Q: What surface of the target does this binder cover?

A: The target is a bacterial transcriptional regulator, and the binder, an antibody Fv, lies across a strand, part of a helix and neighbouring loops. The patch mixes hydrophobic, polar and charged side chains.

Q: Here is the target sequence: MNPLKPFEERLTSDYLIILDKRIDFSIHTLPIKVTILSTISNETAVFDFMRYFSSYYNLEIINQVDPVVDLYISDFSVSPEVLTSLRINQPIIYVNTRWLESDYVKINDNLAKIARKKFIANKKD

And here is the starting antibody: VH: EVQLVESGGGLIQPGGSLRLSCVVSGFNLDDYRMSWIRQAPGKGLEWVSVIVLGGIINYADSVKGRFTISRDSSQNTLYLQMNSLRAEDTAVYYCARLPTKDQAWGQGTLVTVSS VL: DIQMTQSPSPLSASVGDRVTITCQASQDIKNYLNWYQQKPGKAPKLLIHDAKTLQAGVPSRFSGSGSGTDFTFTISSLQPEDIATYYCQQDYEPPYTFGGGTKVEIK

Backbone model:
């Protein structure tokens, strides 16, 4: 079995739709707020993130480490002690500096969970 | 032992520039929110800027475009570069480590902007 | 920006009095509110974080309450050493704004 074949399928736009075909995104769903932490310039990471995900999720990249953040994506390790010091309790996804295909799968899984939570919360109004 | 020591304050004319330094000891400044907070003579506290890990930086609107926060992790030093100084920038400037429960503040350094 | 409205300012009270200071945020800040004490010529000292949690070493006569937009700081029995200016601050989102301060004096 080719271990890369399912990974390649997950990265295609058709595969991302198939992975989460039950997501019924309301066009009125509030943005998923994402902070990208990088040891290098953030601009490349923001561009790649938006290129891959902006057609599937209502996303907002923000420049904050605050309670309003829904998801952190980091290209470097952060110890539990430092996370506590910074009051980071939200999900944090550790990616390789080059953002490997497996990193994008982890990001999508978390975005889908957050999108479902926001969709459910919005419907209970 | 946690210490923060500011320096670089002084008298400067409007339009001038100063760089404030905050040398920290007893902790790694990369692990904390590091802030500049100022207090004009006889006035209240005003948050100025914050730097957090991963390239996250924010400024108060009153200083945006004129002030730049930075750090040198190898020297455990926080900086505030202040350009295009105005009379209303006159204040004591504090360097602070601002986690919610383990805060530390420096003694402050006075910046006076006057003709 | 989140504006923090603090009252009263100033405040005069006698030793032994219960002192109450209020702070109102212009939007919901959950419990992300700090209370500081500042004495003349000194840096501010954090007394309370997360609206209600006392810092280590802070006397039990100090307390905080509230959430959302309305917050209260209380000194149950004012002592002479409590003469200071007190500030609230939100740390929910930047800019991390302070209240205008309440100077507490002995009458």
């Amino acid at each position: 079995m080719n271990p890369l074949k399912p990974f390649e399928e997950r990265l295609t736009s058709d595969y991302l739709i198939i992975l989460d075909k039950r997501i019924d995104f309301s066009i009125h769903t509030l943005p998923i707020k994402v902070t990208i932490l990088s040891t290098i310039s953030n601009e490349t990471a923001v561009f790649d993130f938006m290129r891959y995900f902006s057609s599937y999720y209502n996303l907002e990249i923000i420049n904050q480490v605050d309670p309003v953040v829904d998801l952190y994506i980091s290209d470097f390790s952060v110890s539990p002690e430092v996370l506590t010091s910074l009051r980071i309790n939200q999900p944090i996804i550790y990616v390789n500096t080059r953002w490997l295909e497996s990193d994008y799968v982890k990001i999508n899984d978390n975005l889908a969970k957050i999108a479902r939570k926001k969709f459910i919360a919005n419907k209970k109004d | 032992e946690v210490q923060l020591v500011e320096s670089g304050g002084g008298l400067i004319q409007p339009g001038g520039s100063l760089r404030l330094s905050c040398v920290v000891s007893g902790f790694n400044l990369d692990d904390y929110r590091m802030s500049w907070i100022r207090q004009a003579p006889g006035k209240g506290l005003e948050w100025v800027s914050v730097i957090v890990l991963g390239g996250i930086i924010n400024y108060a609107d009153s200083v945006k475009g004129r002030f730049t926060i930075s750090r040198d992790s190898s020297q455990n030093t926080l900086y505030l570069q202040m350009n295009s100084l105005r009379a209303e920038d006159t204040a004591v400037y504090y360097c602070a480590r601002l986690p919610t429960k383990d805060q530390a503040w420096g003694q402050g350094t006075l910046v006076t902007v006057s003709s | 920006d989140i504006q923090m409205t603090q009252s009263p300012s100033p405040l005069s009270a006698s030793v032994g009095d219960r002192v109450t200071i209020t702070c109102q945020a212009s939007q919901d800040i959950k419990n992300y509110l700090n209370w500081y004490q500042q004495k003349p010529g000194k840096a501010p000292k954090l007394l309370i974080h997360d609206a209600k949690t006392l810092q280590a070493g802070v006397p039990s006569r100090f307390s905080g309450s509230g959430s959302g937009t309305d917050f209260t700081f209380t000194i149950s029995s004012l002592q002479p050493e409590d003469i200071a200016t007190y500030y609230c601050q939100q740390d929910y989102e930047p800019p991390y704004t302070f209240g205008g301060g309440t100077k507490v004096e002995i009458k």

How should I read the comparisons?

A: The structures and every shift in binding are computed, with no measurement to confirm them. Numbering is sequential along each chain. Antibody residues carry VH or VL, and the rest belong to the target. Each candidate is made from, and compared with, the best so far, called the working design.

Q: The first candidate is VH Asp31Thr + VL Asp50Met. VH Asp31 rests against Val82, and VL Asp50 grazes Arg87. In which direction does the pair push binding?

A: Sharply downward, by prediction. No reliable bound arrangement emerges, so there are no new contacts to explain the loss, and neither replacement can be singled out.

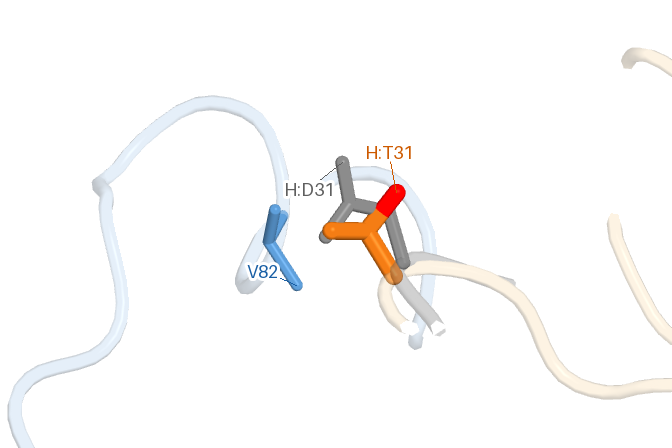
VH Asp31Thr is overlaid on the working design's pose near target Val82, with the old side chain gray, the new one orange and target residues blue. Throughout, dashed lines are the polar contacts of just the one model drawn; a bond that most other predictions lack is treated as absent in the text.

Q: VL Asp91 forms a salt bridge with Arg87. If VL Asp91Glu went in, would the complex be more or less stable?

A: Much less stable, the prediction says, with no dependable pose. The charge is unchanged, so the extra methylene may misplace the carboxylate in this version of the interface.

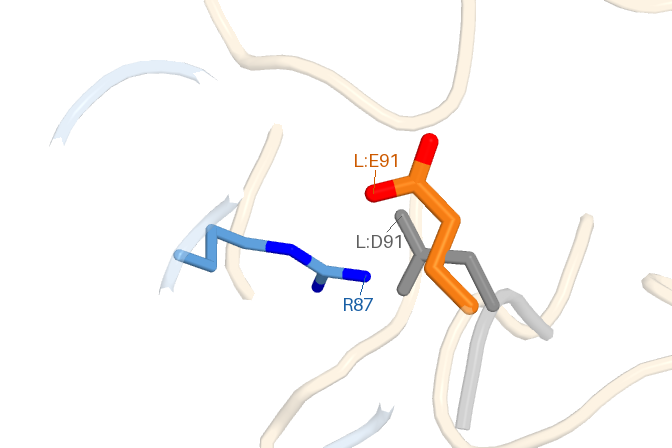
VL Asp91Glu is overlaid on the working design's pose beside target Arg87.

Q: VH Gly54 and Ser38 share a hydrogen bond between their backbones. Is VH Gly54Tyr harmful or helpful?

A: Harmful, apparently, as predicted binding falls. The tyrosine lies against Thr39 and Phe76, but the backbone bond is gone. Glycine may allow a loop shape that larger residues adopt poorly.

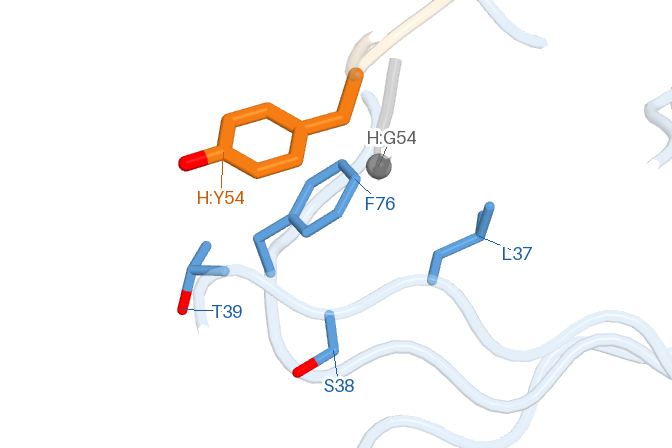
VH Gly54Tyr is shown with target Leu37, Ser38, Thr39 and Phe76.

Q: VH Pro99Tyr + VL Asp91Gln replaces a proline that brushes Ser85 and the aspartate paired with Arg87. Which way does binding go?

A: Far downward in the prediction, which leaves the docking uncertain. Neutral glutamine cannot form a salt bridge, and tyrosine may crowd the helix, but the effects cannot be separated.

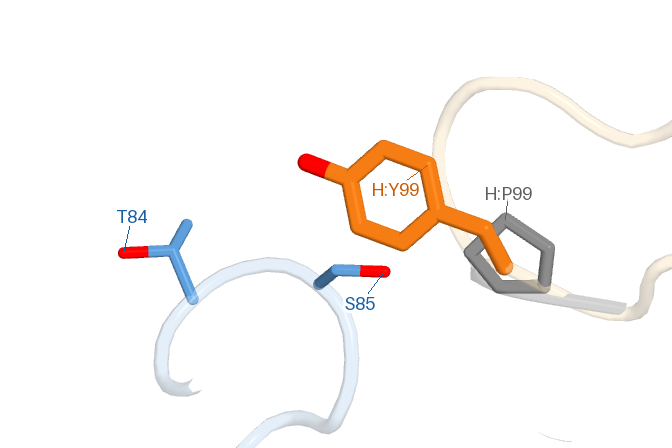
VH Pro99Tyr is overlaid on the working design's pose near target Thr84 and Ser85.

Q: VH Gly54Asn + VL Lys30Arg changes the glycine bonded to Ser38 and a lysine with no lasting target contact. Would the complex be more or less stable?

A: It is expected to be far less stable, and no trustworthy pose appears. Losing the glycine is a plausible cause, given the tyrosine result, though this pair does not isolate it.

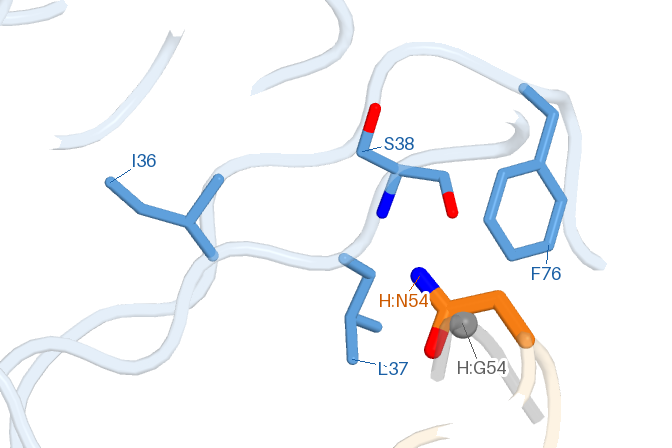
VH Gly54Asn is overlaid on the working design's pose near target Ile36, Leu37, Ser38 and Phe76.

Q: VH Arg33 hydrogen-bonds to the Val65 backbone and forms a salt bridge with Asp66, while sitting near the similarly charged Arg87. VL Tyr32 leans on Pro67. Is VH Arg33Ser + VL Tyr32Met harmful or helpful?

A: Very harmful, by prediction, and the antibody finds no settled position. Any relief of charge repulsion is probably outweighed by losing the arginine's bonds, the ring against Pro67, or both.

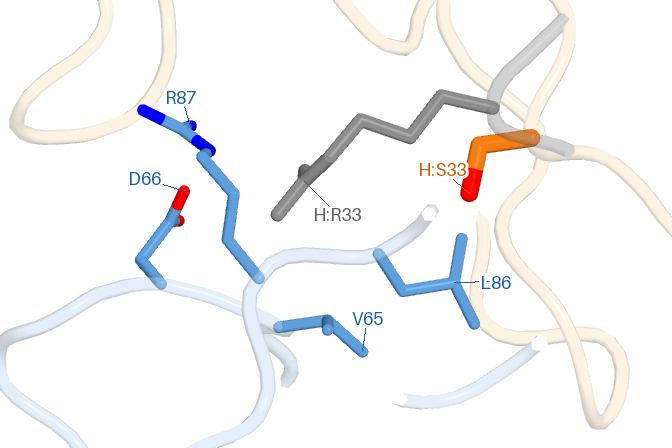
VH Arg33Ser is overlaid on the working design's pose among target Val65, Asp66, Leu86 and Arg87.

Q: VL Asp91Glu + VL Tyr96Trp alters the partner of Arg87 and a tyrosine that both touches and hydrogen-bonds to Asp66. In which direction does this push binding?

A: Steeply downward, as computed, without a credible bound structure. Tryptophan is bulkier and lacks the hydroxyl, but the glutamate alone already fares badly in this design, so the tryptophan's share is unknown.

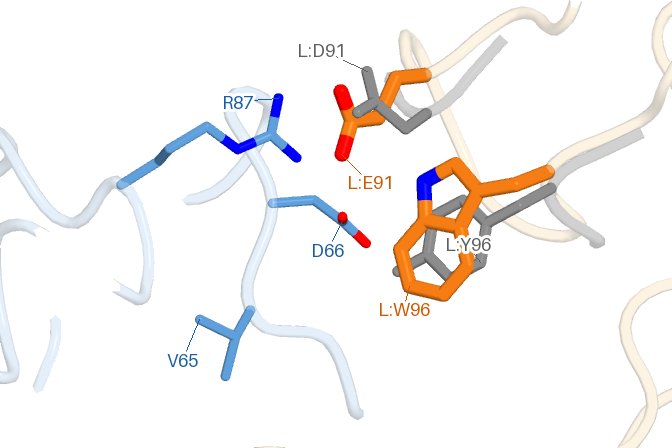
VL Asp91Glu + VL Tyr96Trp is overlaid on the working design's pose near target Val65, Asp66 and Arg87.

Q: VH Pro99 only skims Ser85, as VL Tyr92 does Asp66. With VH Pro99Leu + VL Tyr92Ile, would the complex be more or less stable?

A: Far less stable in the prediction, with its geometry unresolved. Such faint original contacts do not explain so large a loss.

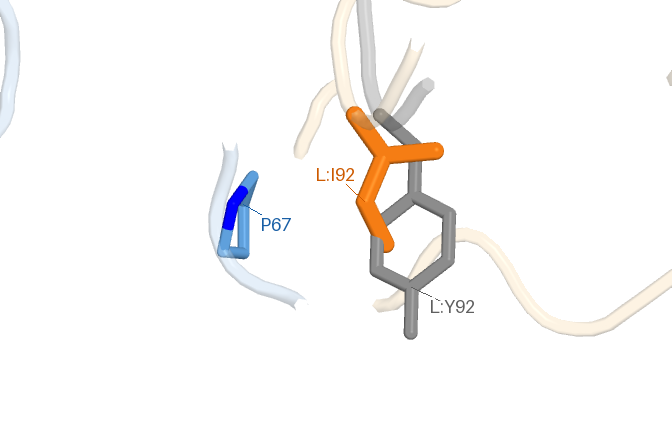
VL Tyr92Ile is overlaid on the working design's pose near target Pro67.

Q: VH Gly54Gln + VL Asp91Tyr replaces the residues bonded to Ser38 and Arg87, respectively. Harmful or helpful?

A: Strongly harmful to predicted binding, it seems, and no convincing pose results. Glycine's flexibility and aspartate's charge disappear together, and either could matter.

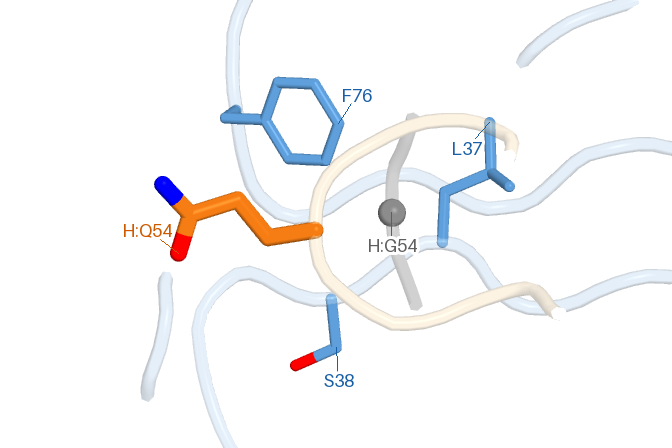
VH Gly54Gln is overlaid on the working design's pose near target Leu37, Ser38 and Phe76.

Q: The backbone of VH Ile57 hydrogen-bonds to Asn63, whose own backbone bonds to VH Asn58. Which way does VH Ile57Leu + VH Asn58Asp push binding?

A: A long way downward, the prediction indicates, with no clear placement on the target. Aspartate lacks asparagine's side-chain hydrogen-bond donor, and leucine may shift the backbone, but both explanations are inferences. The starting antibody is still the working design.

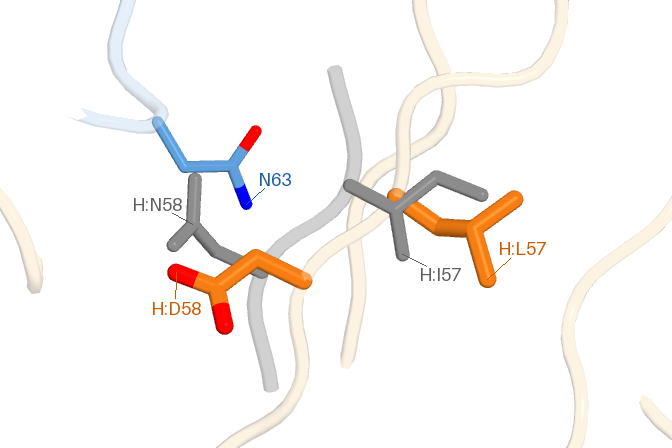
VH Ile57Leu + VH Asn58Asp is overlaid on the working design's pose beside target Asn63.

Q: VL Glu93 makes glancing contact with Gln64 and Asp66. If VL Glu93Ser went in, would the complex be more or less stable?

A: More stable, as modelled. The serine hydrogen-bonds to Gln64, and removing a negative charge near Asp66 probably eases repulsion. This replacement enters the working design.

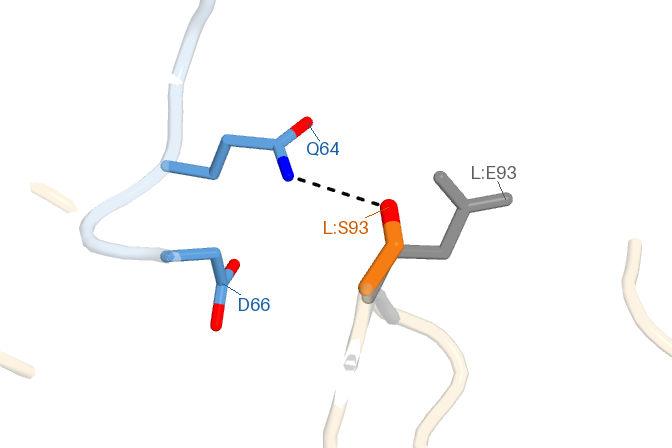
VL Glu93Ser is shown with target Gln64 and Asp66.

Q: In that design, VH Gly55 lightly touches Ser38 and Asn63, and VH Pro99 just reaches Arg87. Is VH Gly55Leu + VH Pro99Ser harmful or helpful?

A: Helpful, apparently: predicted binding improves, and both are carried forward. The leucine settles against Leu37, Ser38, Thr39 and Phe76, while the serine hydrogen-bonds to Ser85. In exchange, VH Tyr32 leaves Ser85, VH Leu53 leaves Phe76, and VH Gly54 loses its bond to Ser38, so that bond appears dispensable here.

The leucine may bury more hydrophobic surface, and a small polar residue may suit VH position 99 better than tyrosine or leucine. Neither replacement can take the credit alone.

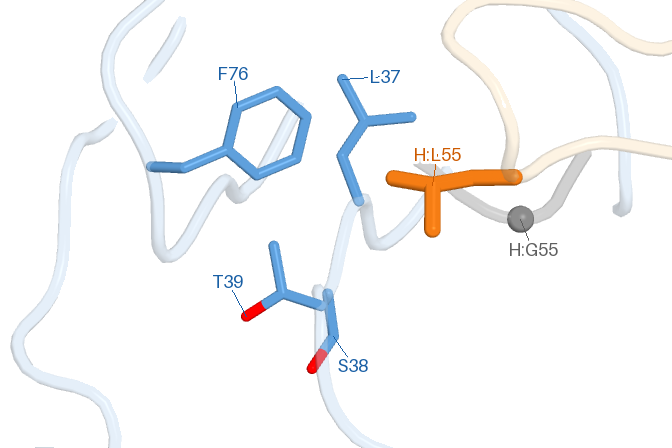
VH Gly55Leu is shown with target Leu37, Ser38, Thr39 and Phe76.

Q: VL Asp91 still pairs with Arg87, and VL Pro94 sits against Gln64. In which direction does VL Asp91Glu + VL Pro94Ser push binding?

A: Upward, by prediction, and both join the working design. The glutamate keeps the salt bridge, while the serine hydrogen-bonds to Gln64 and Asp66 through both backbone and side chain. Elsewhere, VH Tyr32 regains Ser85, VH Arg33 contacts Leu86 and bonds to its backbone, and VH Leu55 loses Ser38.

Serine offers a backbone NH and a hydroxyl, both absent from proline. It may also loosen the loop enough to accommodate the glutamate that fares so poorly in the starting antibody, although the replacements adopted in between could contribute.

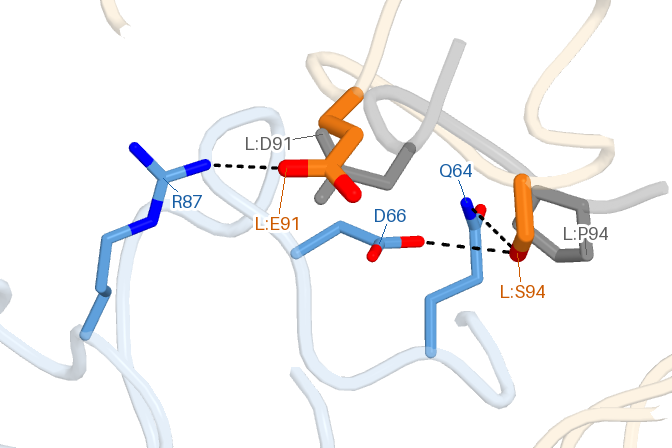
VL Asp91Glu + VL Pro94Ser is shown with target Gln64, Asp66 and Arg87.

Q: Neither VH Asp30 nor VL Lys30 touches the target consistently. With VH Asp30Asn + VL Lys30Arg, would the complex be more or less stable?

A: About equally stable, as computed. The arginine hydrogen-bonds to the Pro67 backbone, while the asparagine finds no regular partner. A bond at the rim may gain little over bonding to water. The working design stays as it is.

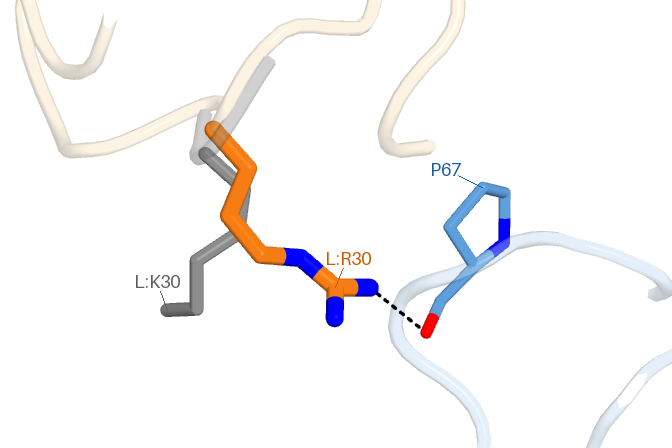
VL Lys30Arg is shown with target Pro67.

Q: Which design comes out best overall?

A: The one carrying VH Gly55Leu + VH Pro99Ser + VL Asp91Glu + VL Glu93Ser + VL Pro94Ser. It is predicted to bind far better than the start, and its interface is modelled with confidence.

Its sequence is: VH: EVQLVESGGGLIQPGGSLRLSCVVSGFNLDDYRMSWIRQAPGKGLEWVSVIVLGLIINYADSVKGRFTISRDSSQNTLYLQMNSLRAEDTAVYYCARLSTKDQAWGQGTLVTVSS VL: DIQMTQSPSPLSASVGDRVTITCQASQDIKNYLNWYQQKPGKAPKLLIHDAKTLQAGVPSRFSGSGSGTDFTFTISSLQPEDIATYYCQQEYSSPYTFGGGTKVEIK

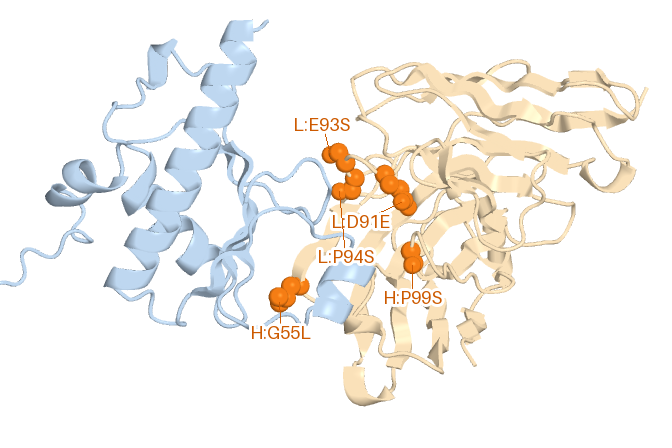
The whole final complex is shown with the target pale blue, the binder pale orange and the side chains that differ from the start as orange spheres.

Q: So what does this target want from a binder?

A: The predictions favor aliphatic side chains at VH Val52, VH Leu53, VH Leu55 and VH Ile56, together covering Leu37, Val65, Phe76 and Leu86. Around them, VH Arg33 bonds to the Val65 and Leu86 backbones, VH Asn58 and the VH Ile57 backbone hold Asn63, and a small polar residue seems to suit VH position 99.

For Gln64 and Asp66, they favor neutral hydrogen-bonding partners, supplied by VL Ser93, VL Ser94 and VL Tyr96. The rings of VL Tyr32 and VL Tyr92 cover Pro67. Arg87 is met by acidic residues at VL positions 50 and 91, with the suitable length at 91 apparently depending on its surroundings.

The predictions argue against replacing VH Gly54, keeping an acid at VL position 93, or lengthening VL Asp91 alone in the starting antibody. More tentatively, since the evidence comes from paired replacements, they discourage bulk at VH position 99, removing either acid beside Arg87, and giving up the hydrogen-bond donors of VH Arg33 and VH Asn58.